# Fitting a nanobody loop to a Vibrio pilotin

A surface made of β-strands is awkward to grip. Its hydrophobic side chains offer little depth, its charged ones are comfortable in water, and any free backbone groups need precisely aligned partners. Such a site was the problem here, on a GspS/AspS pilotin family protein from Vibrio.

Target sequence: MPQDLGALTLVGAKSKANIVTLVLVKKKTVDMDRLVARVTVSFCENIEIRPLLEYGISYRIFTLGKNDKVENINVVSLAKCSS

Starting nanobody (VHH): EVQLVESGGGLVQAGDSLRLSCTASGRIDSDDTIAWFRQAPGKEREFVSVIRWGDGRTDYADSVRGRFSISADSAKNTVYLQMNSLKPEDTAVYYCAVTDIEIFYGRYDEGLFDHWGQGTQVTVSS

Predicted complex (target, then binder):
Amino acid sequence: MPQDLGALTLVGAKSKANIVTLVLVKKKTVDMDRLVARVTVSFCENIEIRPLLEYGISYRIFTLGKNDKVENINVVSLAKCSS
Amino acid sequence: EVQLVESGGGLVQAGDSLRLSCTASGRIDSDDTIAWFRQAPGKEREFVSVIRWGDGRTDYADSVRGRFSISADSAKNTVYLQMNSLKPEDTAVYYCAVTDIEIFYGRYDEGLFDHWGQGTQVTVSS
Repeated sequence: MPQDLGALTLVGAKSKANIVTLVLVKKKTVDMDRLVARVTVSFCENIEIRPLLEYGISYRIFTLGKNDKVENINVVSLAKCSS
Repeated sequence: EVQLVESGGGLVQAGDSLRLSCTASGRIDSDDTIAWFRQAPGKEREFVSVIRWGDGRTDYADSVRGRFSISADSAKNTVYLQMNSLKPEDTAVYYCAVTDIEIFYGRYDEGLFDHWGQGTQVTVSS
């Protein structure tokens, strides 16, 4: 079910092999670039997600904006966390 | 790799019916979603209709609901779009596309679809 987590609501998902795909809807008042950066850091530092990244799981995150158009695709893997 | 080929487009008059076909080469999994999109000249490509391959769940854009019907024939690896009560506003190139993302409700943006056909032209004269 979609959850209102401030700037993002989950509206789609898929899990296959080692890739988890998430489809999120952003609220209109949020800068996309800053949101993407915050999501990346949040995943890398989350106590439950970080071990999954270390196990080899990757997250493919679609962010939908106005009119439900895809505005960003962000892939978070462990490699992205070392920056 | 799946490849999609649309057919059945043509020139018709307002009020007529037309049936489009989308035939897949290659494997379609039960959790795949096949959709029709359309693009009128000078406009962005827009969602028309969708069917989930395995359970046959469907959805429609509001502009076509009640007039268009999507269906599948798994034996022929084919999805159909039955278009009734056609209007000049339905004039467009119609594309079929497939995705393996489960979309919970009403969010069928073209960017979520991985594979696309080349399209078939539908022209509705007034």

Every structure and effect on binding below is a computed estimate, and none was measured. Residues are numbered sequentially along each chain, not by an antibody scheme. All substitutions were in the nanobody, in its CDR3 loop unless noted. Each variant was built on the running best and replaced it only if predicted to bind more strongly.

## Variant 1

The starting nanobody had no reliable placement on the target, so its residues had no known partners. It first received p.Asp100Asn + p.Arg107Leu + p.Gly111Arg. Predicted binding was weaker. Removing an acid and relocating a positive charge left the placement unresolved.

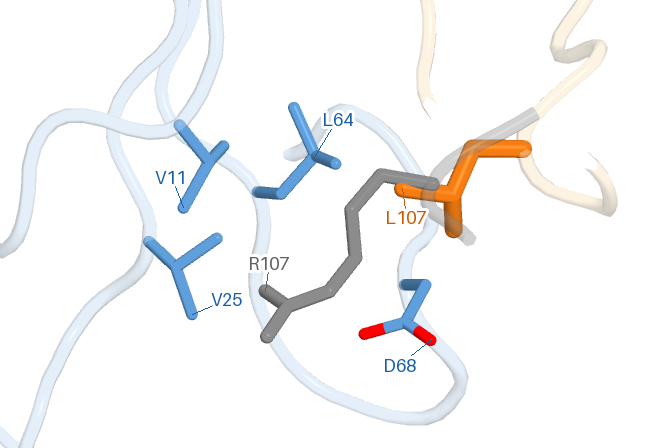
Close-up of p.Arg107Leu with target Val11, Val25, Leu64 and Asp68, showing the old side chain in gray, the new in orange and target residues in blue. The close-ups each come from a single predicted structure, whose polar contacts are dashed; the text goes by what most predictions agree on, which may be fewer bonds.

## Variant 2

Next, p.Ile101Gln + p.Tyr105Trp + p.Arg107Glu made an aliphatic position polar, enlarged a ring and reversed a charge. The modelled interaction weakened, with no dependable structure to show why.

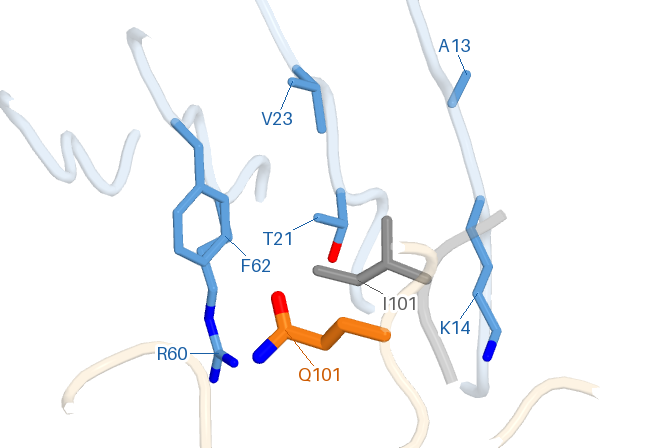
The p.Ile101Gln site with target Ala13, Thr21, Val23 and Phe62.

## Variant 3

With p.Ile101Asp + p.Ile103Thr, two isoleucines gave way to polar residues. This lowered predicted binding. Lost hydrophobic surface may have mattered, though the complex remained undefined.

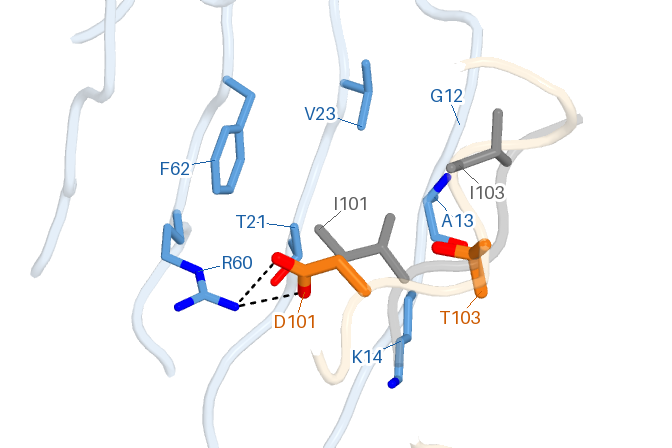
Substitutions p.Ile101Asp + p.Ile103Thr with target Gly12, Ala13, Val23 and Phe62.

## Variant 4

The combination p.Ile101Phe + p.Phe104Trp + p.Arg107Asn added aromatic bulk and removed a positive charge. Predicted binding hardly moved, and the nanobody still found no settled position.

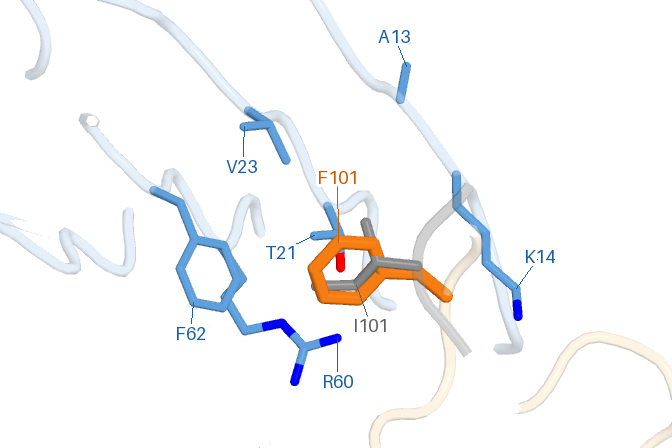
A view of p.Ile101Phe with target Thr21, Val23, Arg60 and Phe62.

## Variant 5

In p.Ile103Val + p.Phe104Val + p.Asp109Glu + p.Gly111Met, two hydrophobic residues shrank, an acid lengthened and a glycine gained a side chain. The result was a weaker modelled interaction, again without interpretable contacts.

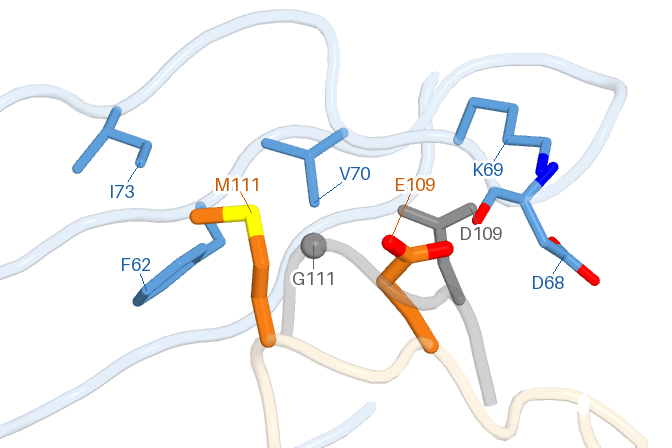
Substitutions p.Asp109Glu + p.Gly111Met with target Phe62, Asp68, Lys69 and Val70.

## Variant 6

Here p.Glu102Trp + p.Phe104Ile + p.Gly111Glu shifted an aromatic ring earlier in the loop and an acid later. Binding was predicted to be weaker. Every variant replacing the flexible Gly111 had now lost ground, but always alongside other changes.

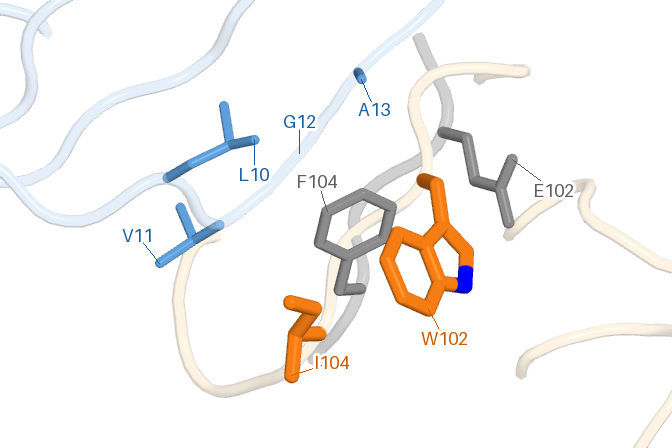
Substitutions p.Glu102Trp + p.Phe104Ile with target Leu10 through Ala13.

## Variant 7

The pair p.Glu102Gln + p.Gly106Thr neutralized an acid and swapped glycine for a β-branched residue. The modelled interaction got weaker. Threonine may have restricted the loop's shape, but no trustworthy geometry emerged to check this.

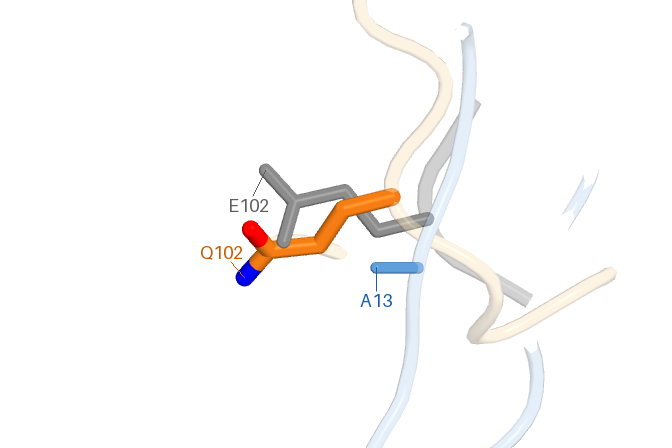
Close-up of p.Glu102Gln with target Ala13.

## Variant 8

Applying p.Ile103Val + p.Tyr105Asp trimmed a methyl group and traded a ring for a carboxylate. Predicted binding stayed about level, and the docking stayed uncertain.

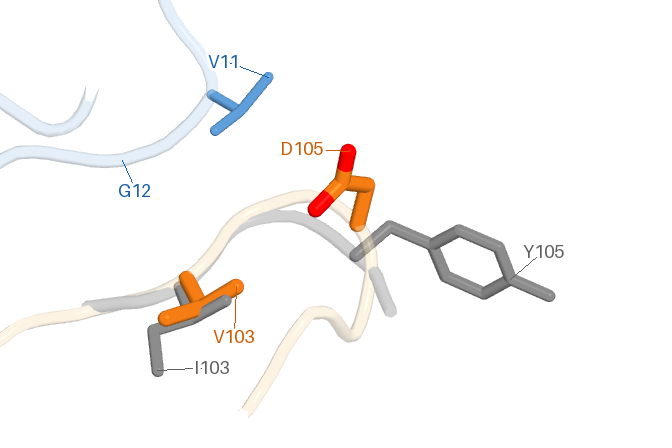
Substitutions p.Ile103Val + p.Tyr105Asp with target Val11 and Gly12.

## Variant 9

The set p.Asp100Arg + p.Ile103Tyr + p.Phe104Ser + p.Arg107Phe redistributed both charges and rings. Predicted binding fell, for reasons the unresolved complex could not reveal.

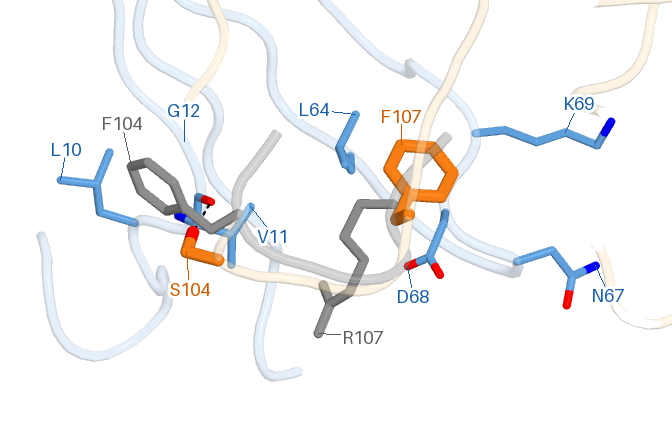
Substitutions p.Phe104Ser + p.Arg107Phe with target Val11, Gly12, Leu64 and Asp68.

## Variant 10

Still on the starting sequence, p.Arg107Thr + p.Asp109Leu removed two charged residues with no assigned partners. Predicted binding was stronger, and this became the running best.

A credible complex now appeared. Thr107 rested against target Val11, and Leu109 against target Leu64 and Asp68. Covering hydrophobic surface with uncharged side chains plausibly helped the loop settle, although the two contributions could not be separated.

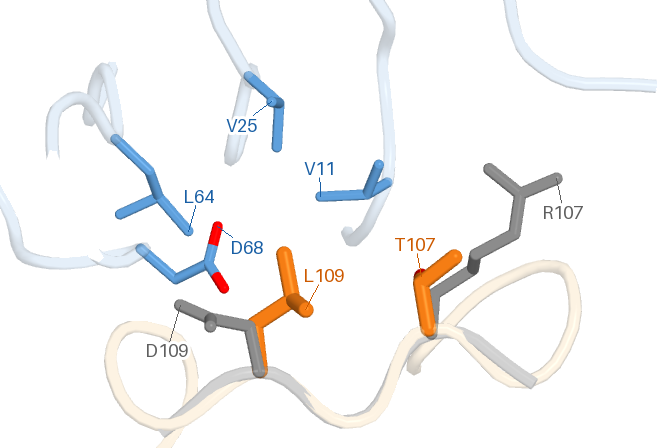
Substitutions p.Arg107Thr + p.Asp109Leu with target Val11, Val25, Leu64 and Asp68, the old binder laid onto the new pose.

## Variant 11

Then came p.Phe104Lys + p.Thr107Tyr + p.Leu109Asp. Phe104 had lain along target Leu10 through Ala13, with a backbone-to-backbone hydrogen bond to Val11. Thr107 had touched target Val11, and Leu109 target Leu64 and Asp68. The modelled interaction strengthened, giving a new running best.

The nanobody shifted. Lys104 kept the backbone bond and its contact with target Val11, while Tyr107 spread across target Val11, Val25, Leu64 and Asp68. The restored Asp109 formed a salt bridge with target Lys69 and a hydrogen bond to the backbone of target Val70. Binder Ile101 and Leu112 both reached target Phe62, and binder Asp31 replaced Asp100 as the salt-bridge partner of target Lys14.

The likely gain came from a broad ring covering hydrophobic surface while an acid found polar partners beside it. Asp109 had been present from the start, so it was evidently not enough alone.

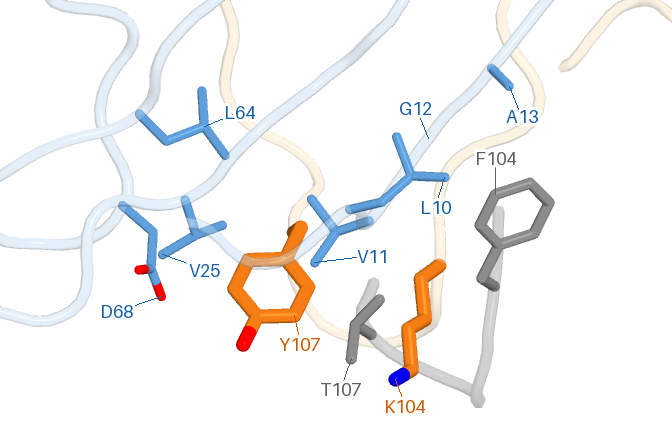
Substitutions p.Phe104Lys + p.Thr107Tyr with target Val11, Val25, Leu64 and Asp68.

## Variant 12

Before p.Asp100Trp + p.Gly106Val + p.Tyr107Gly, Asp100 leaned on target Lys14, Gly106 had no lasting partner, and Tyr107 covered the patch around target Val11 and Val25. Predicted binding was much weaker, and the defined complex disappeared. Deleting the ring was a plausible cause, as were crowding at position 100 and stiffening at 106.

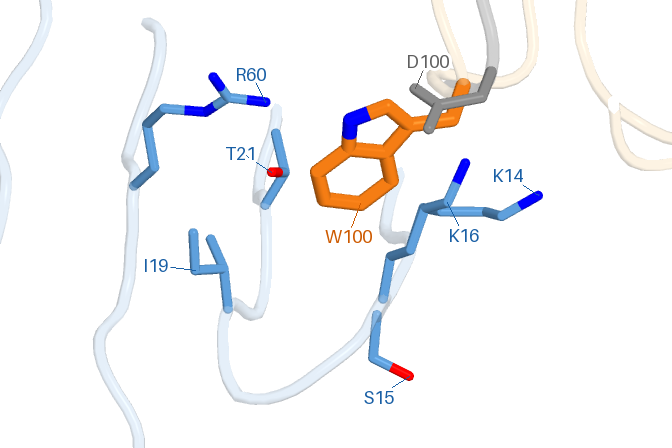
Close-up of p.Asp100Trp with target Lys14, Lys16, Thr21 and Arg60.

## Variant 13

The pair p.Glu102Gln + p.Ile103Leu altered a residue whose backbone bonded to that of target Ala13 and another that grazed target Val11 and Gly12. Predicted binding was essentially unchanged, so the running best stayed.

Gln102 preserved the bond, as expected for a main-chain interaction, and Leu103 met target Val23. Binder Lys104 gained a hydrogen bond to the backbone of target Leu10, and binder Leu112 reached target Leu64, but the salt bridge from binder Asp31 vanished. These changes may have offset one another.

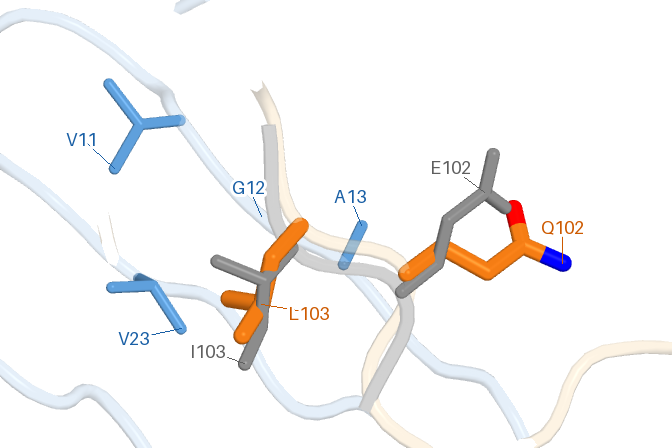
Substitutions p.Glu102Gln + p.Ile103Leu with target Val11, Gly12, Ala13 and Val23.

## Variant 14

In p.Ile34Val + p.Glu102Gln, a CDR1 residue with no persistent target contact changed along with the backbone partner of target Ala13. The modelled interaction was about as strong as before. Val34 made no steady contact either, and Gln102 held the bond. Binder Asp31 again lost its salt bridge to target Lys14, suggesting that this pairing was dispensable.

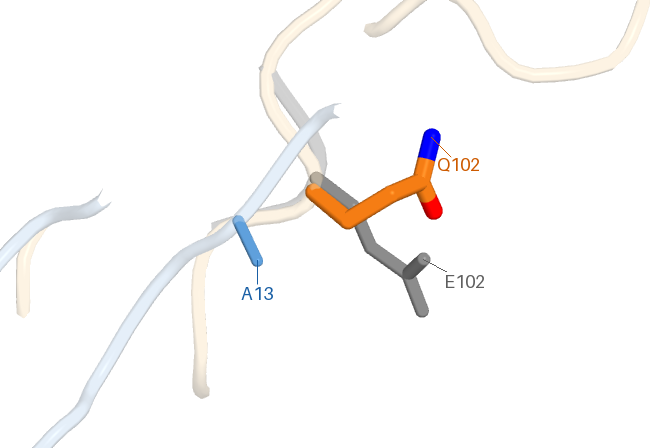
The p.Glu102Gln site with target Ala13.

## Variant 15

The set p.Ile103Leu + p.Tyr107Val + p.Asp109Thr changed a marginal contact, the ring over target Val11 and Val25, and the acid paired with target Lys69. Predicted binding dropped sharply, leaving no reliable placement. Leu103 had been tolerated in variant 13, so suspicion fell on the others: valine has less reach than tyrosine, and threonine cannot form a salt bridge.

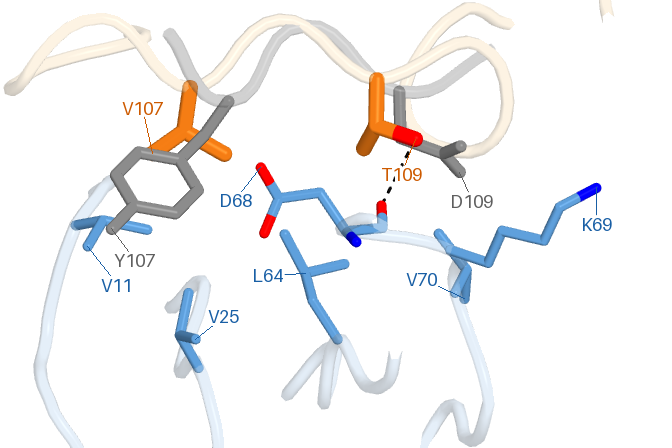
Substitutions p.Tyr107Val + p.Asp109Thr with target Val11, Val25, Lys69 and Val70.

## Variant 16

Next was p.Asp100Leu + p.Ile101Leu + p.Tyr107Phe + p.Leu112Phe. Asp100 had touched target Lys14, and Ile101 target Gly12, Thr21 and Phe62. Tyr107 had covered its usual patch, and Leu112 had sat against target Val23, Phe62 and Val70.

The modelled interaction became far weaker and the placement uncertain. All the replacements were hydrophobic, which suggested that shape, or the lost carboxylate or hydroxyl, mattered more than greasiness.

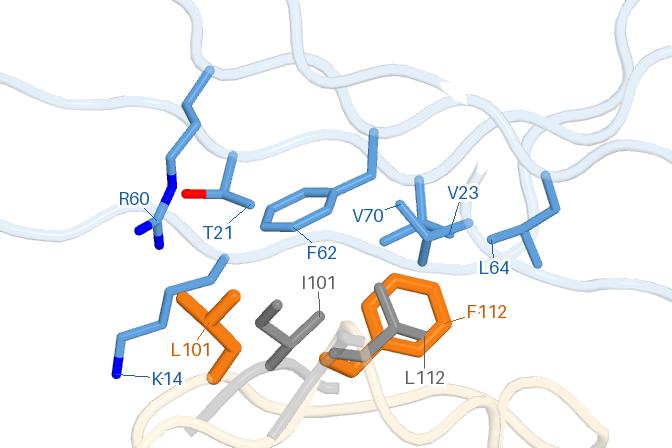
Substitutions p.Ile101Leu + p.Leu112Phe with target Thr21, Val23, Phe62 and Val70, the variant laid onto the earlier design's pose.

## Variant 17

With p.Ile103Leu + p.Leu112Arg, the lightly engaged Ile103 changed together with the leucine on target Val23, Phe62 and Val70. A large loss of predicted binding followed, and no convincing complex remained. Given the earlier tolerance of Leu103, arginine was the likelier cause, since a charge is costly to bury among nonpolar side chains.

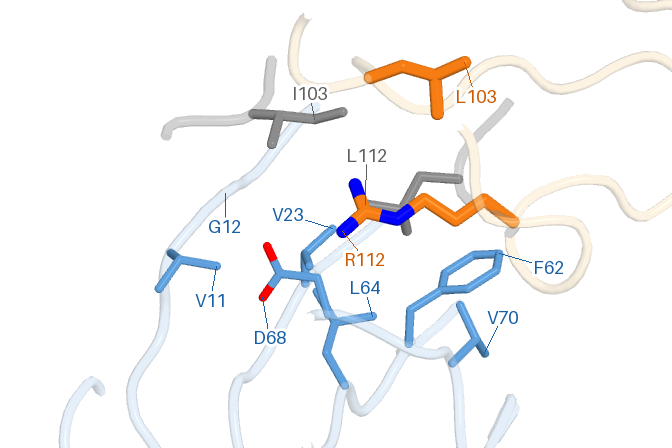
Substitutions p.Ile103Leu + p.Leu112Arg with target Val23, Phe62, Leu64 and Val70.

## Variant 18

The combination p.Ile101Asp + p.Tyr107His + p.Leu112Ile replaced both residues touching target Phe62, plus the ring over target Val11 and Val25. Predicted binding was far weaker, with the docking unresolved. A carboxylate beside phenylalanine, a smaller and more polar ring, or altered branching could each have spoiled the fit.

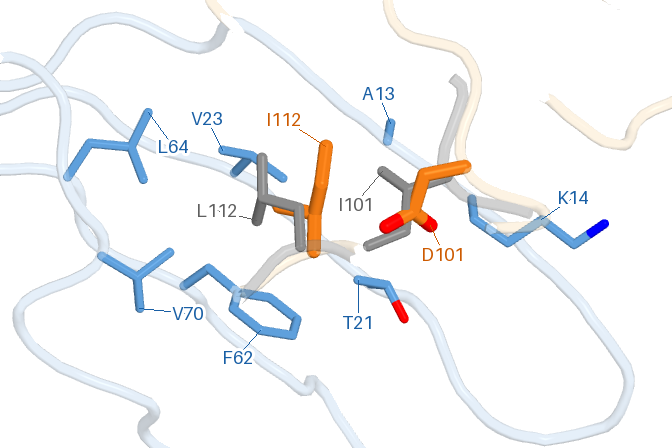
Substitutions p.Ile101Asp + p.Leu112Ile with target Thr21, Val23, Phe62 and Val70, the variant laid onto the earlier design's pose.

## Variant 19

This variant carried p.Glu102Gln + p.Ile103Leu + p.Tyr105Arg + p.Asp114Ser. Glu102 had bonded to the backbone of target Ala13, Ile103 had brushed target Val11 and Gly12, and Tyr105 and Asp114 had no stable partners. Predicted binding grew stronger, making this the running best.

Gln102 retained its bond, and Leu103 lightly touched target Val11, Gly12 and Val23. Binder Ile101 gained target Ala13, while target Leu64 exchanged binder Tyr107 for Leu112. The first two substitutions had been neutral in variant 13, pointing to Arg105, Ser114 or the combination. Neither of those residues touched the target consistently, so the contacts did not clearly explain the gain.

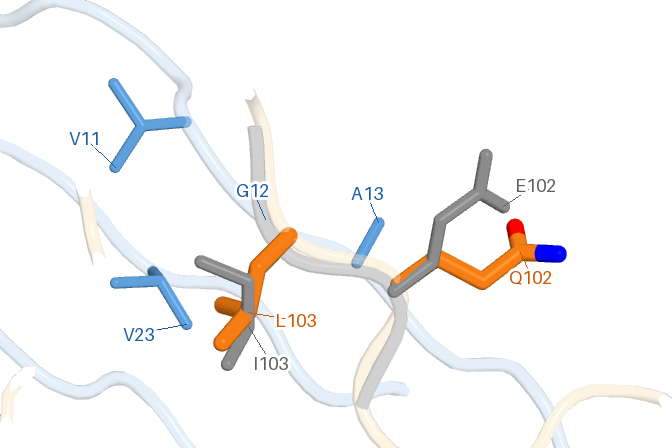
Substitutions p.Glu102Gln + p.Ile103Leu with target Val11, Gly12, Ala13 and Val23.

## The best design and what the target wants

Variant 19 was best overall, with a confidently modelled interface and far stronger predicted binding than the start. Its net changes were p.Glu102Gln + p.Ile103Leu + p.Phe104Lys + p.Tyr105Arg + p.Arg107Tyr + p.Asp114Ser.

Final sequence: EVQLVESGGGLVQAGDSLRLSCTASGRIDSDDTIAWFRQAPGKEREFVSVIRWGDGRTDYADSVRGRFSISADSAKNTVYLQMNSLKPEDTAVYYCAVTDIQLKRGYYDEGLFSHWGQGTQVTVSS

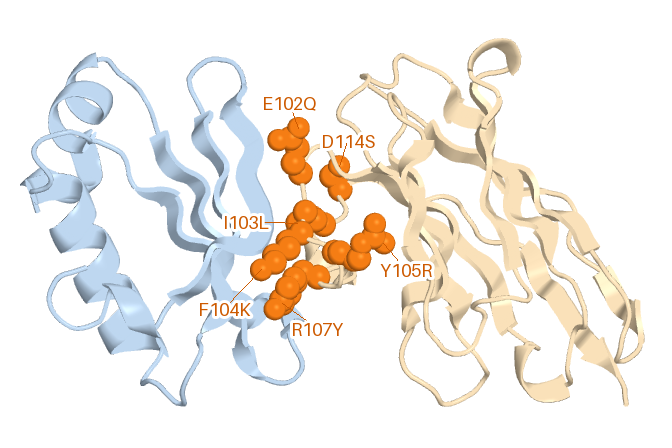
The whole final complex, with the target pale blue, the binder pale orange and side chains that differ from the start as orange spheres.

The predictions favored a CDR3 that paired its backbone with a target strand, through binder position 102 to Ala13 and position 104 to Val11. Both positions accepted more than one side chain. Hydrophobic packing came from binder Ile101 and Leu112 around target Val23 and Phe62, and from binder Tyr107 over target Val11 and Val25. At the margins, binder Asp100 lay against target Lys14, and binder Asp109 engaged target Lys69 and the Val70 backbone.

These positions were never changed singly, so the advice is inferred. The predictions favored well-fitted aliphatic side chains at 101 and 112, tyrosine at 107 and, alongside it, short acids at 100 and 109. They argued against putting charges at 101 or 112, shrinking the ring at 107, or adding hydrophobicity without regard to shape.